Side-chain changes in a minibinder designed against a YdhG-like protein

The target was a YdhG-like domain-containing protein from the Terrabacteria group. The site spanned several strands and neighboring loops, combining aromatic and aliphatic side chains with basic ones.

Target sequence: MNEIDQYILQYPLELQHKLQEIRNIIKEAAPEATEKISWRMPTFYLNGNLVHFALHKAHIGFYPGAEGVEQFKHKLGDYKYSKGAIQFPLSKPLPKELITEIVKFRVVENNNK

Starting minibinder, 74 residues: SREAELMRFLPELAALSQDELEAVAEAGDPRTYSAVDELTEVLIHKVGLTDEEWAAGARIFDVFNRAENELERQ

The predicted pose of the binder on its target:
């Protein structure tokens, strides 16, 4: 059982499904990345930390880094964001296509470093 | 409490300019990294977090995470 499994198991089942959903989206977008815990958050690693996510009270925090946010801010619509972080409310479906695009951008970025 | 100490640390880091914050992170001080790690955990779980506190925490995290990646490459 890996560290991200343990992180997810601490939450109620409905939240586990949501966390597993974002985890799977990222894994599909970055199949060569490895999984770990960094900064106490689920982390995907590919030539450095790639993206993080974590459960907050009412949202999943997605942390693709400042460049990941900046490159895609025109597609964020009403999602709250700051430098390096985007909020995905638990009350809404996860934007699979957007997350996939951001992760793939970050893969290219990390592979060119 | 430790949470209260960390919440007082947040505005000190948030008041730094981007260049100043980057310089602090680049110095690589393990005590600062430990404090930011603990602060990030507190902010993730804090009930009643303001938008301003969240945004400040996210900025600080991004700077330290990026600096950590750069230090690992050395």
């Amino acid at each position: 059982m890996n560290e991200i499994d343990q992180y997810i198991l601490q939450y109620p089942l409905e939240l586990q499904h949501k966390l597993q959903e974002i985890r799977n989206i990222i894994k599909e977008a970055a199949p060569e990345a490895t999984e770990k815990i960094s900064w106490r958050m689920p982390t995907f690693y590919l030539n450095g930390n790639l993206v993080h996510f974590a459960l907050h009270k009412a949202h999943i925090g997605f942390y693709p880094g400042a460049e990941g946010v900046e490159q895609f801010k025109h597609k964020l619509g009403d999602y709250k964001y700051s430098k390096g972080a985007i909020q995905f409310p638990l009350s809404k479906p996860l934007p699979k296509e957007l997350i996939t695009e951001i992760v793939k951008f970050r893969v290219v970025e990390n592979n060119n470093k | 409490s430790r949470e209260a100490e960390l919440m007082r640390f947040l505005p000190e880091l948030a008041a730094l300019s981007q260049d100043e914050l980057e310089a602090v992170a680049e110095a690589g001080d393990p005590r600062t990294y430990s404090a930011v790690d603990e602060l990030t955990e507190v902010l993730i779980h804090k009930v009643g977090l303001t938008d301003e506190e969240w945004a400040a925490g996210a900025r600080i995290f991004d700077v330290f995470n990026r600096a950590e990646n750069e230090l690992e490459r050395q």

The binder's third and fourth helices faced target loop residues Trp39, Arg40 and Asn49 and strand residues including Met41, His52 and Tyr63. All structures and effects on binding were computed rather than measured, with outcomes reflecting how a structure prediction model rated the interface. Each round altered the best design so far, called the baseline.

The first round made the binder change N65Y, which ranked far lower than the start. Asn65, in the fourth helix, had rested against target Trp39 and hydrogen-bonded to it and to target Asn49. The tyrosine variant could not be placed reliably, so its contacts were unknown; the ring may have been too large for this polar niche.

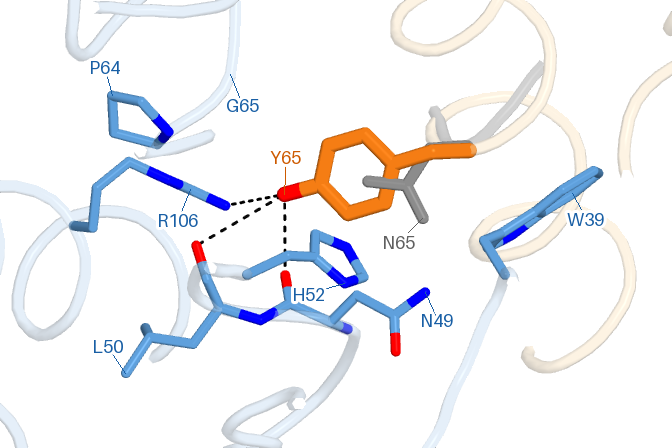
N65Y, with the old side chain in gray, the new one in orange and target residues, including Trp39, Asn49 and His52, in blue. Throughout, dashed lines are the polar contacts of just the one model drawn; a bond that most other predictions lack is treated as absent in the text.

N65L, at the same position, was strongly disfavored by the calculation and again gave no dependable binding geometry. Leucine is close to asparagine in size, but its side chain cannot hydrogen-bond, suggesting that the polar links to target Trp39 and Asn49 mattered. Asn65 stayed.

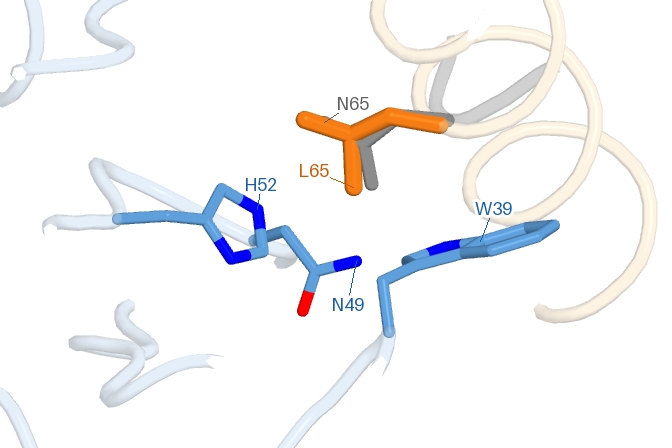
N65L beside target Trp39, Asn49 and His52.

Y33I, in the third helix, left the ranking essentially unchanged and was not adopted. Tyrosine had lain against target Trp39, which isoleucine only grazed. Binder Asn65 lost its hydrogen bond to that tryptophan, while binder Glu72 gained one to target Tyr45, so losses and gains may have offset each other.

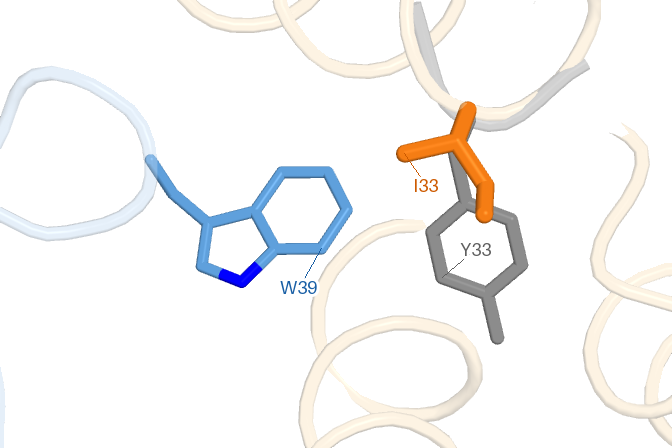
Y33I beside target Trp39.

One helical turn along, D37M ranked lower. Methionine preserved contact with target Trp39 and Arg40 but could not reproduce the aspartate's salt bridge to Arg40. Binder Glu41 paired with the arginine instead, apparently without making up the loss, and Asp37 was retained.

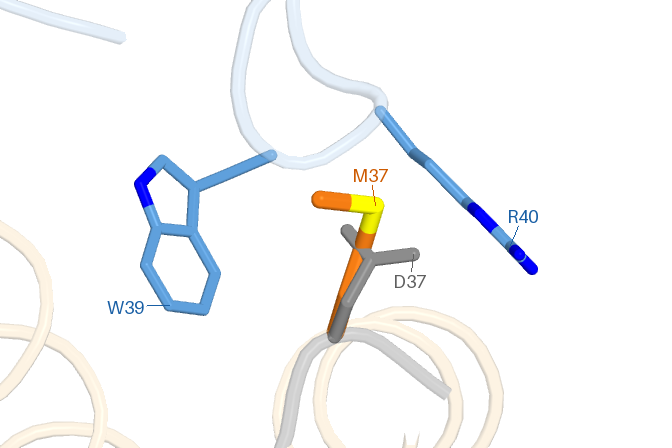
D37M with target Trp39 and Arg40.

The calculation disfavored R73Y, near the end of the fourth helix. Arg73 had only brushed target Lys113, and tyrosine found no lasting partner. These marginal contacts did not explain the drop, and the starting design remained the baseline.

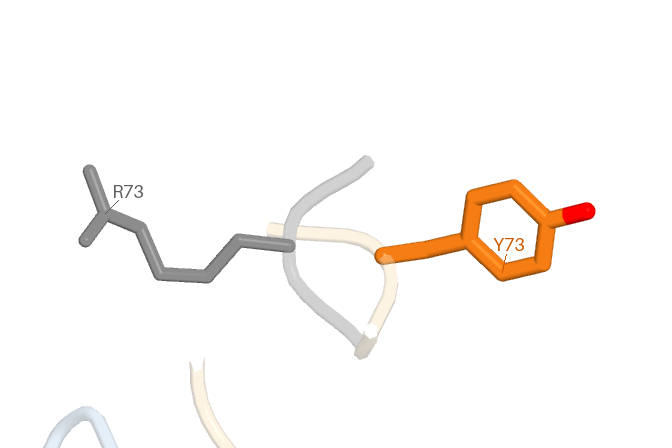
R73Y, with the old binder overlaid on the new pose and no target residue near enough to draw.

In the sixth round, W54F ranked higher and entered the baseline. Both rings, projecting from the fourth helix, lay against target Tyr81, Ser82, Ala85 and Gln87. The smaller phenylalanine may have fitted this patch more comfortably, although the unchanged partners gave no clear explanation.

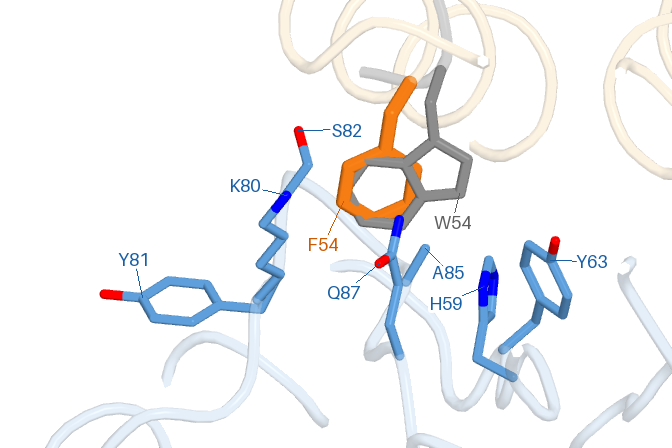
W54F among target residues including Tyr81, Ser82, Ala85 and Gln87.

D62Y ranked far below this new baseline and was discarded. Asp62, in the fourth helix, had hydrogen-bonded to the backbone of target Ala66. Tyrosine lay against target Gly65, Ala66 and Lys83 without that bond. A carboxylate is a good acceptor for a backbone amide, and broader contact seemed a poor substitute.

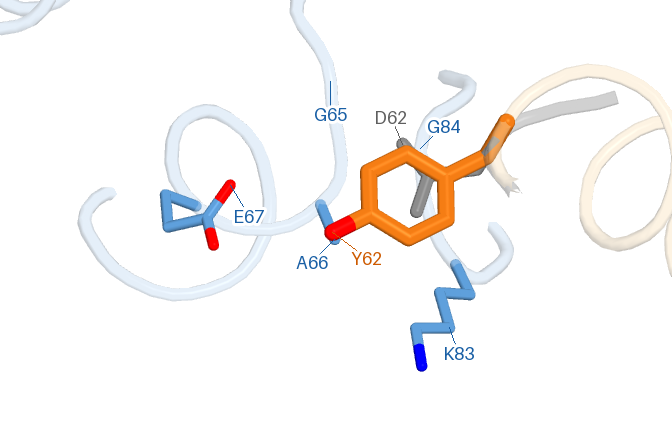
D62Y near target residues including Gly65, Ala66 and Lys83.

The next round combined D37E, T40I and R59N, and the set was heavily disfavored. In the baseline, binder Asp37 had formed its salt bridge with target Arg40, binder Thr40 had lacked a consistent partner, and binder Arg59 had just reached target Lys83. The variant's placement was too uncertain to interpret, and no single change could be blamed. None was kept.

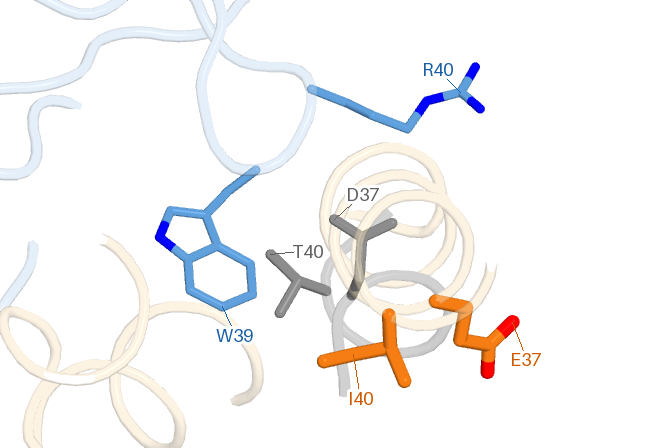
D37E and T40I with target Trp39 and Arg40.

D37T, tried alone, ranked far lower. Threonine still touched target Trp39 but lost both the contact and the salt bridge with Arg40, while binder Tyr33 and Glu68 no longer packed against the tryptophan. Together with the methionine result, this suggested that the aspartate's charge helped position the third helix. Asp37 stayed.

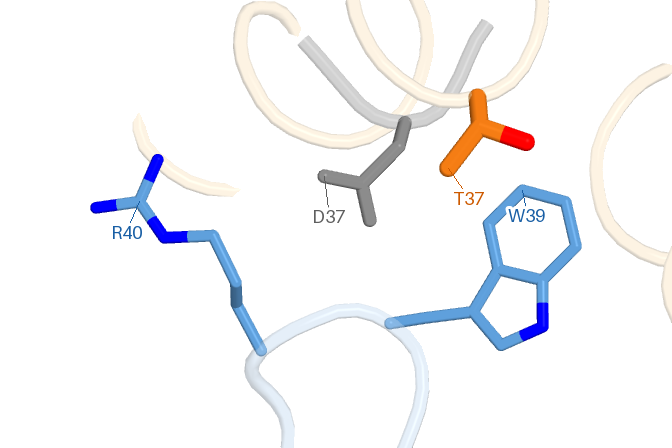
D37T with target Trp39 and Arg40.

F61Y, in the fourth helix, was strongly disfavored and was dropped. Like phenylalanine, tyrosine sat among target Trp39, Met41, His52 and Tyr63, and it added a hydrogen bond to His52. However, binder Asn65 lost a bond it made to that histidine in this baseline, and binder Phe54 lost contact with target Tyr81. The hydroxyl may have been costly to bury or may have disturbed neighboring interactions.

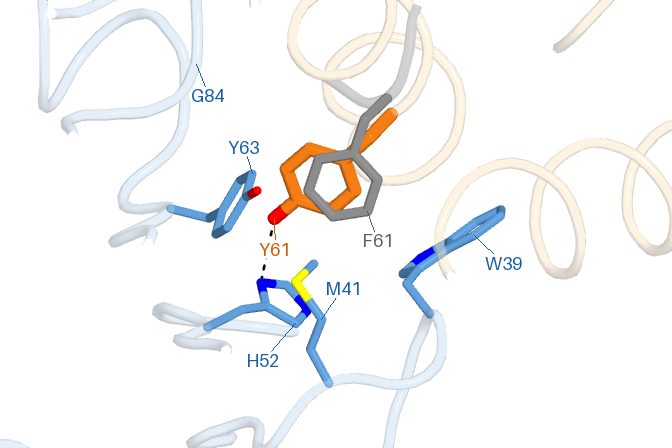
F61Y among target residues including Trp39, Met41, His52 and Tyr63.

V47K, in the loop joining the two interface helices, ranked far lower. Valine had rested against target Lys57, whereas the new lysine made no persistent contact. Loss of a small nonpolar contact and repulsion between like charges were both plausible causes. The baseline still carried only W54F.

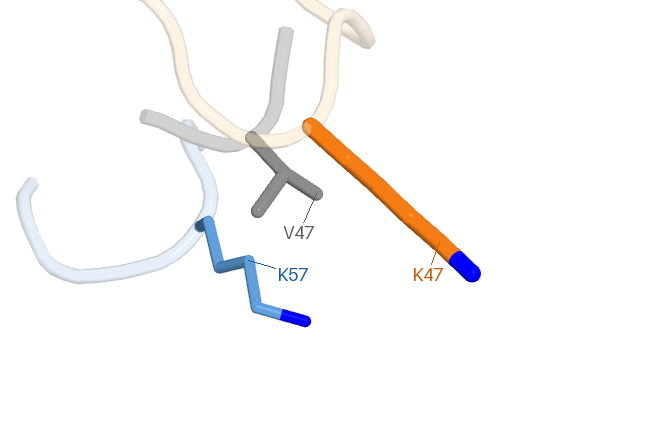
V47K beside target Lys57.

The twelfth round introduced T40I, I44L and R73Q, which together were favored and carried forward. In the third helix, Ile40 reached target Trp39, adding a nonpolar contact that threonine had lacked. Leu44 kept isoleucine's contacts with target Met41, Ala54 and His56, though not a backbone hydrogen bond to His56. Position 73 exchanged a glancing contact with target Lys113 for one with Asn47. Elsewhere, binder Glu41 gained a salt bridge to target Arg40, while binder Phe54 lost contact with target Tyr81 and Ser82. Fuller coverage of Trp39 may have helped, but the contributions could not be separated.

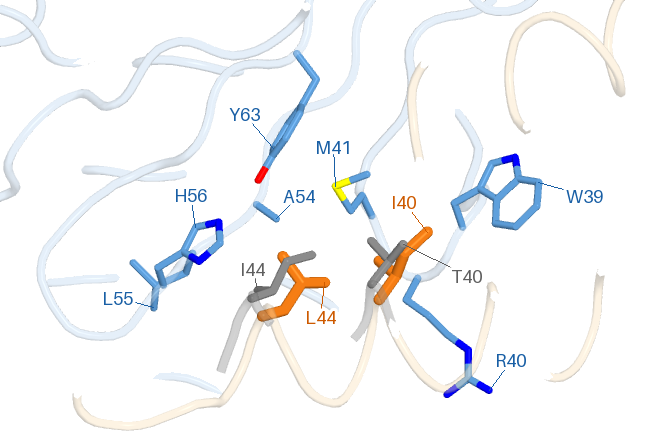
I44L and T40I with target residues including Trp39, Met41, Ala54 and His56.

With V36H, the design ranked far below the updated baseline. Valine, in the third helix, had touched target Trp39, but histidine held no stable contact. Binder Tyr33 also lost the tryptophan, and binder Asp37 lost its salt bridge to target Arg40. The larger, more polar ring probably unsettled this stretch of helix, and Val36 was kept.

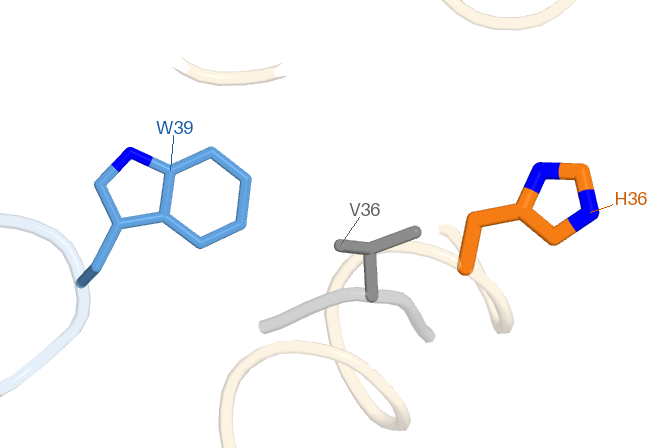
V36H beside target Trp39.

G57F ranked higher and joined the baseline. Glycine had made no sustained contact from the fourth helix, whereas phenylalanine reached target His56 and Tyr63. Binder Phe54 also regained target Tyr81 and Ser82. The new ring likely filled vacant space beside two aromatic side chains, and replacing glycine may also have steadied the helix.

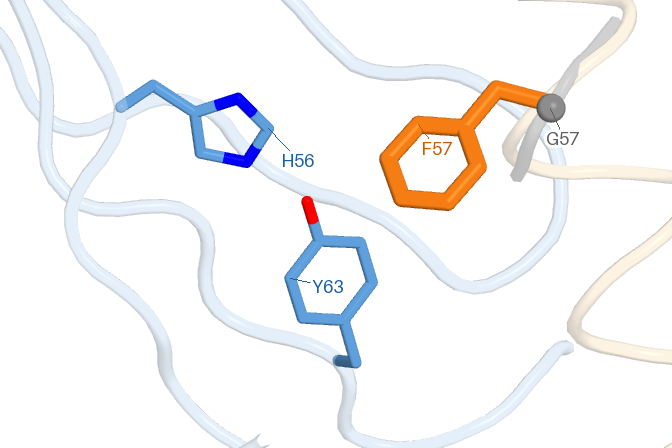
G57F with target His56 and Tyr63.

D62Y, repeated on this baseline, ranked lower. Tyrosine again traded the hydrogen bond to the target Ala66 backbone for contact with target Gly65, Ala66 and Lys83. The penalty was smaller than before, but aspartate was preferred in both backgrounds and remained.

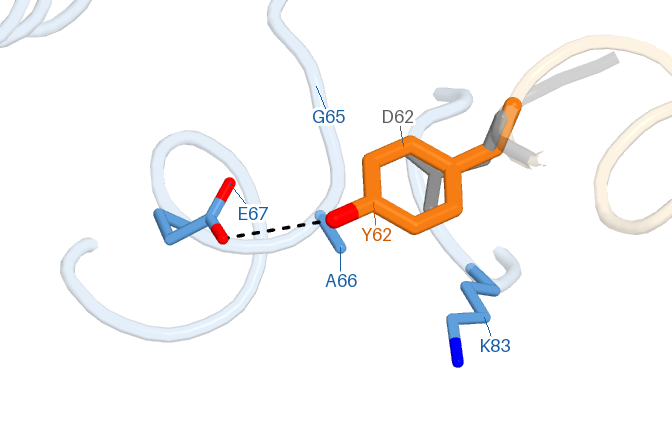
D62Y with target Gly65, Ala66, Glu67 and Lys83.

N65S was disfavored and was not retained. Serine hydrogen-bonded to target Asn49 and His52 but gave up asparagine's bond and contact with Trp39. New polar links from binder Glu68 and Glu72 did not rescue the ranking. Across the substitutions at this position, asparagine seemed best able to bridge target Trp39 and Asn49.

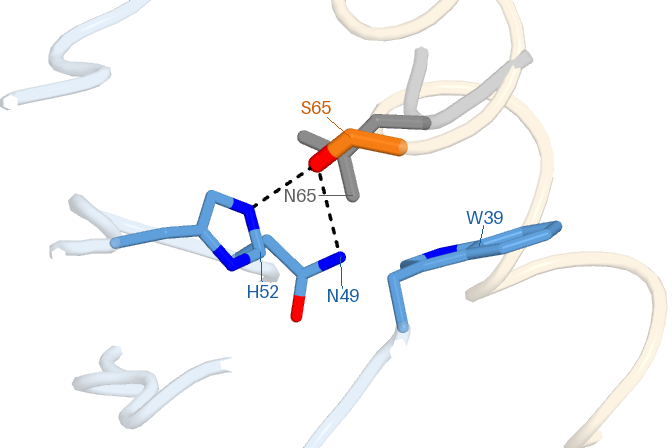
N65S beside target Trp39, Asn49 and His52.

The best design came from the fourteenth round and carried T40I, I44L, W54F, G57F and R73Q. It ranked far higher than the start, and its interface was predicted with confidence.

Final sequence: SREAELMRFLPELAALSQDELEAVAEAGDPRTYSAVDELIEVLLHKVGLTDEEFAAFARIFDVFNRAENELEQQ

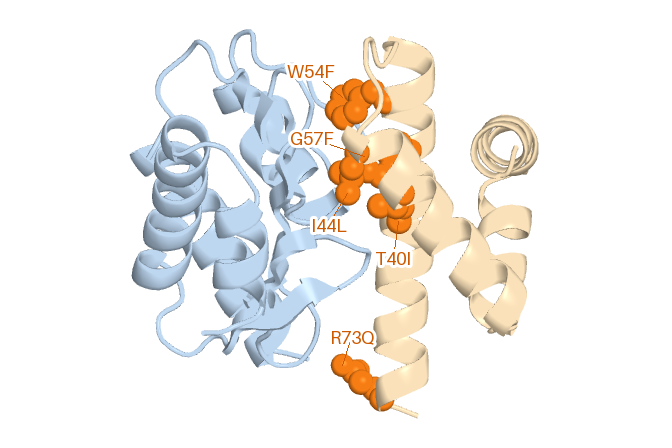
The final complex, with the target in pale blue, the binder in pale orange and side chains differing from the start as orange spheres.

Overall, the predictions favored a binder that surrounded target Trp39 with nonpolar and aromatic side chains, here Val36, Ile40, Phe61, Phe64 and the more tolerant Tyr33. Over the strands and adjoining loops, they favored an aliphatic residue at binder position 44, valine over lysine at 47, and phenylalanine at 54, 57 and 61. The preferred polar contacts were specific: binder Asp37, accompanied by Glu41, with target Arg40; binder Asp62 with the target Ala66 backbone; and binder Asn65 with target Trp39 and Asn49. The calculation disfavored uncharged replacements for the two aspartates, every tested replacement of Asn65, histidine at 36, and tyrosine at 61 or 73. Added bulk was favored where it reached unused target surface, as at position 57, and disfavored where it displaced one of these polar anchors.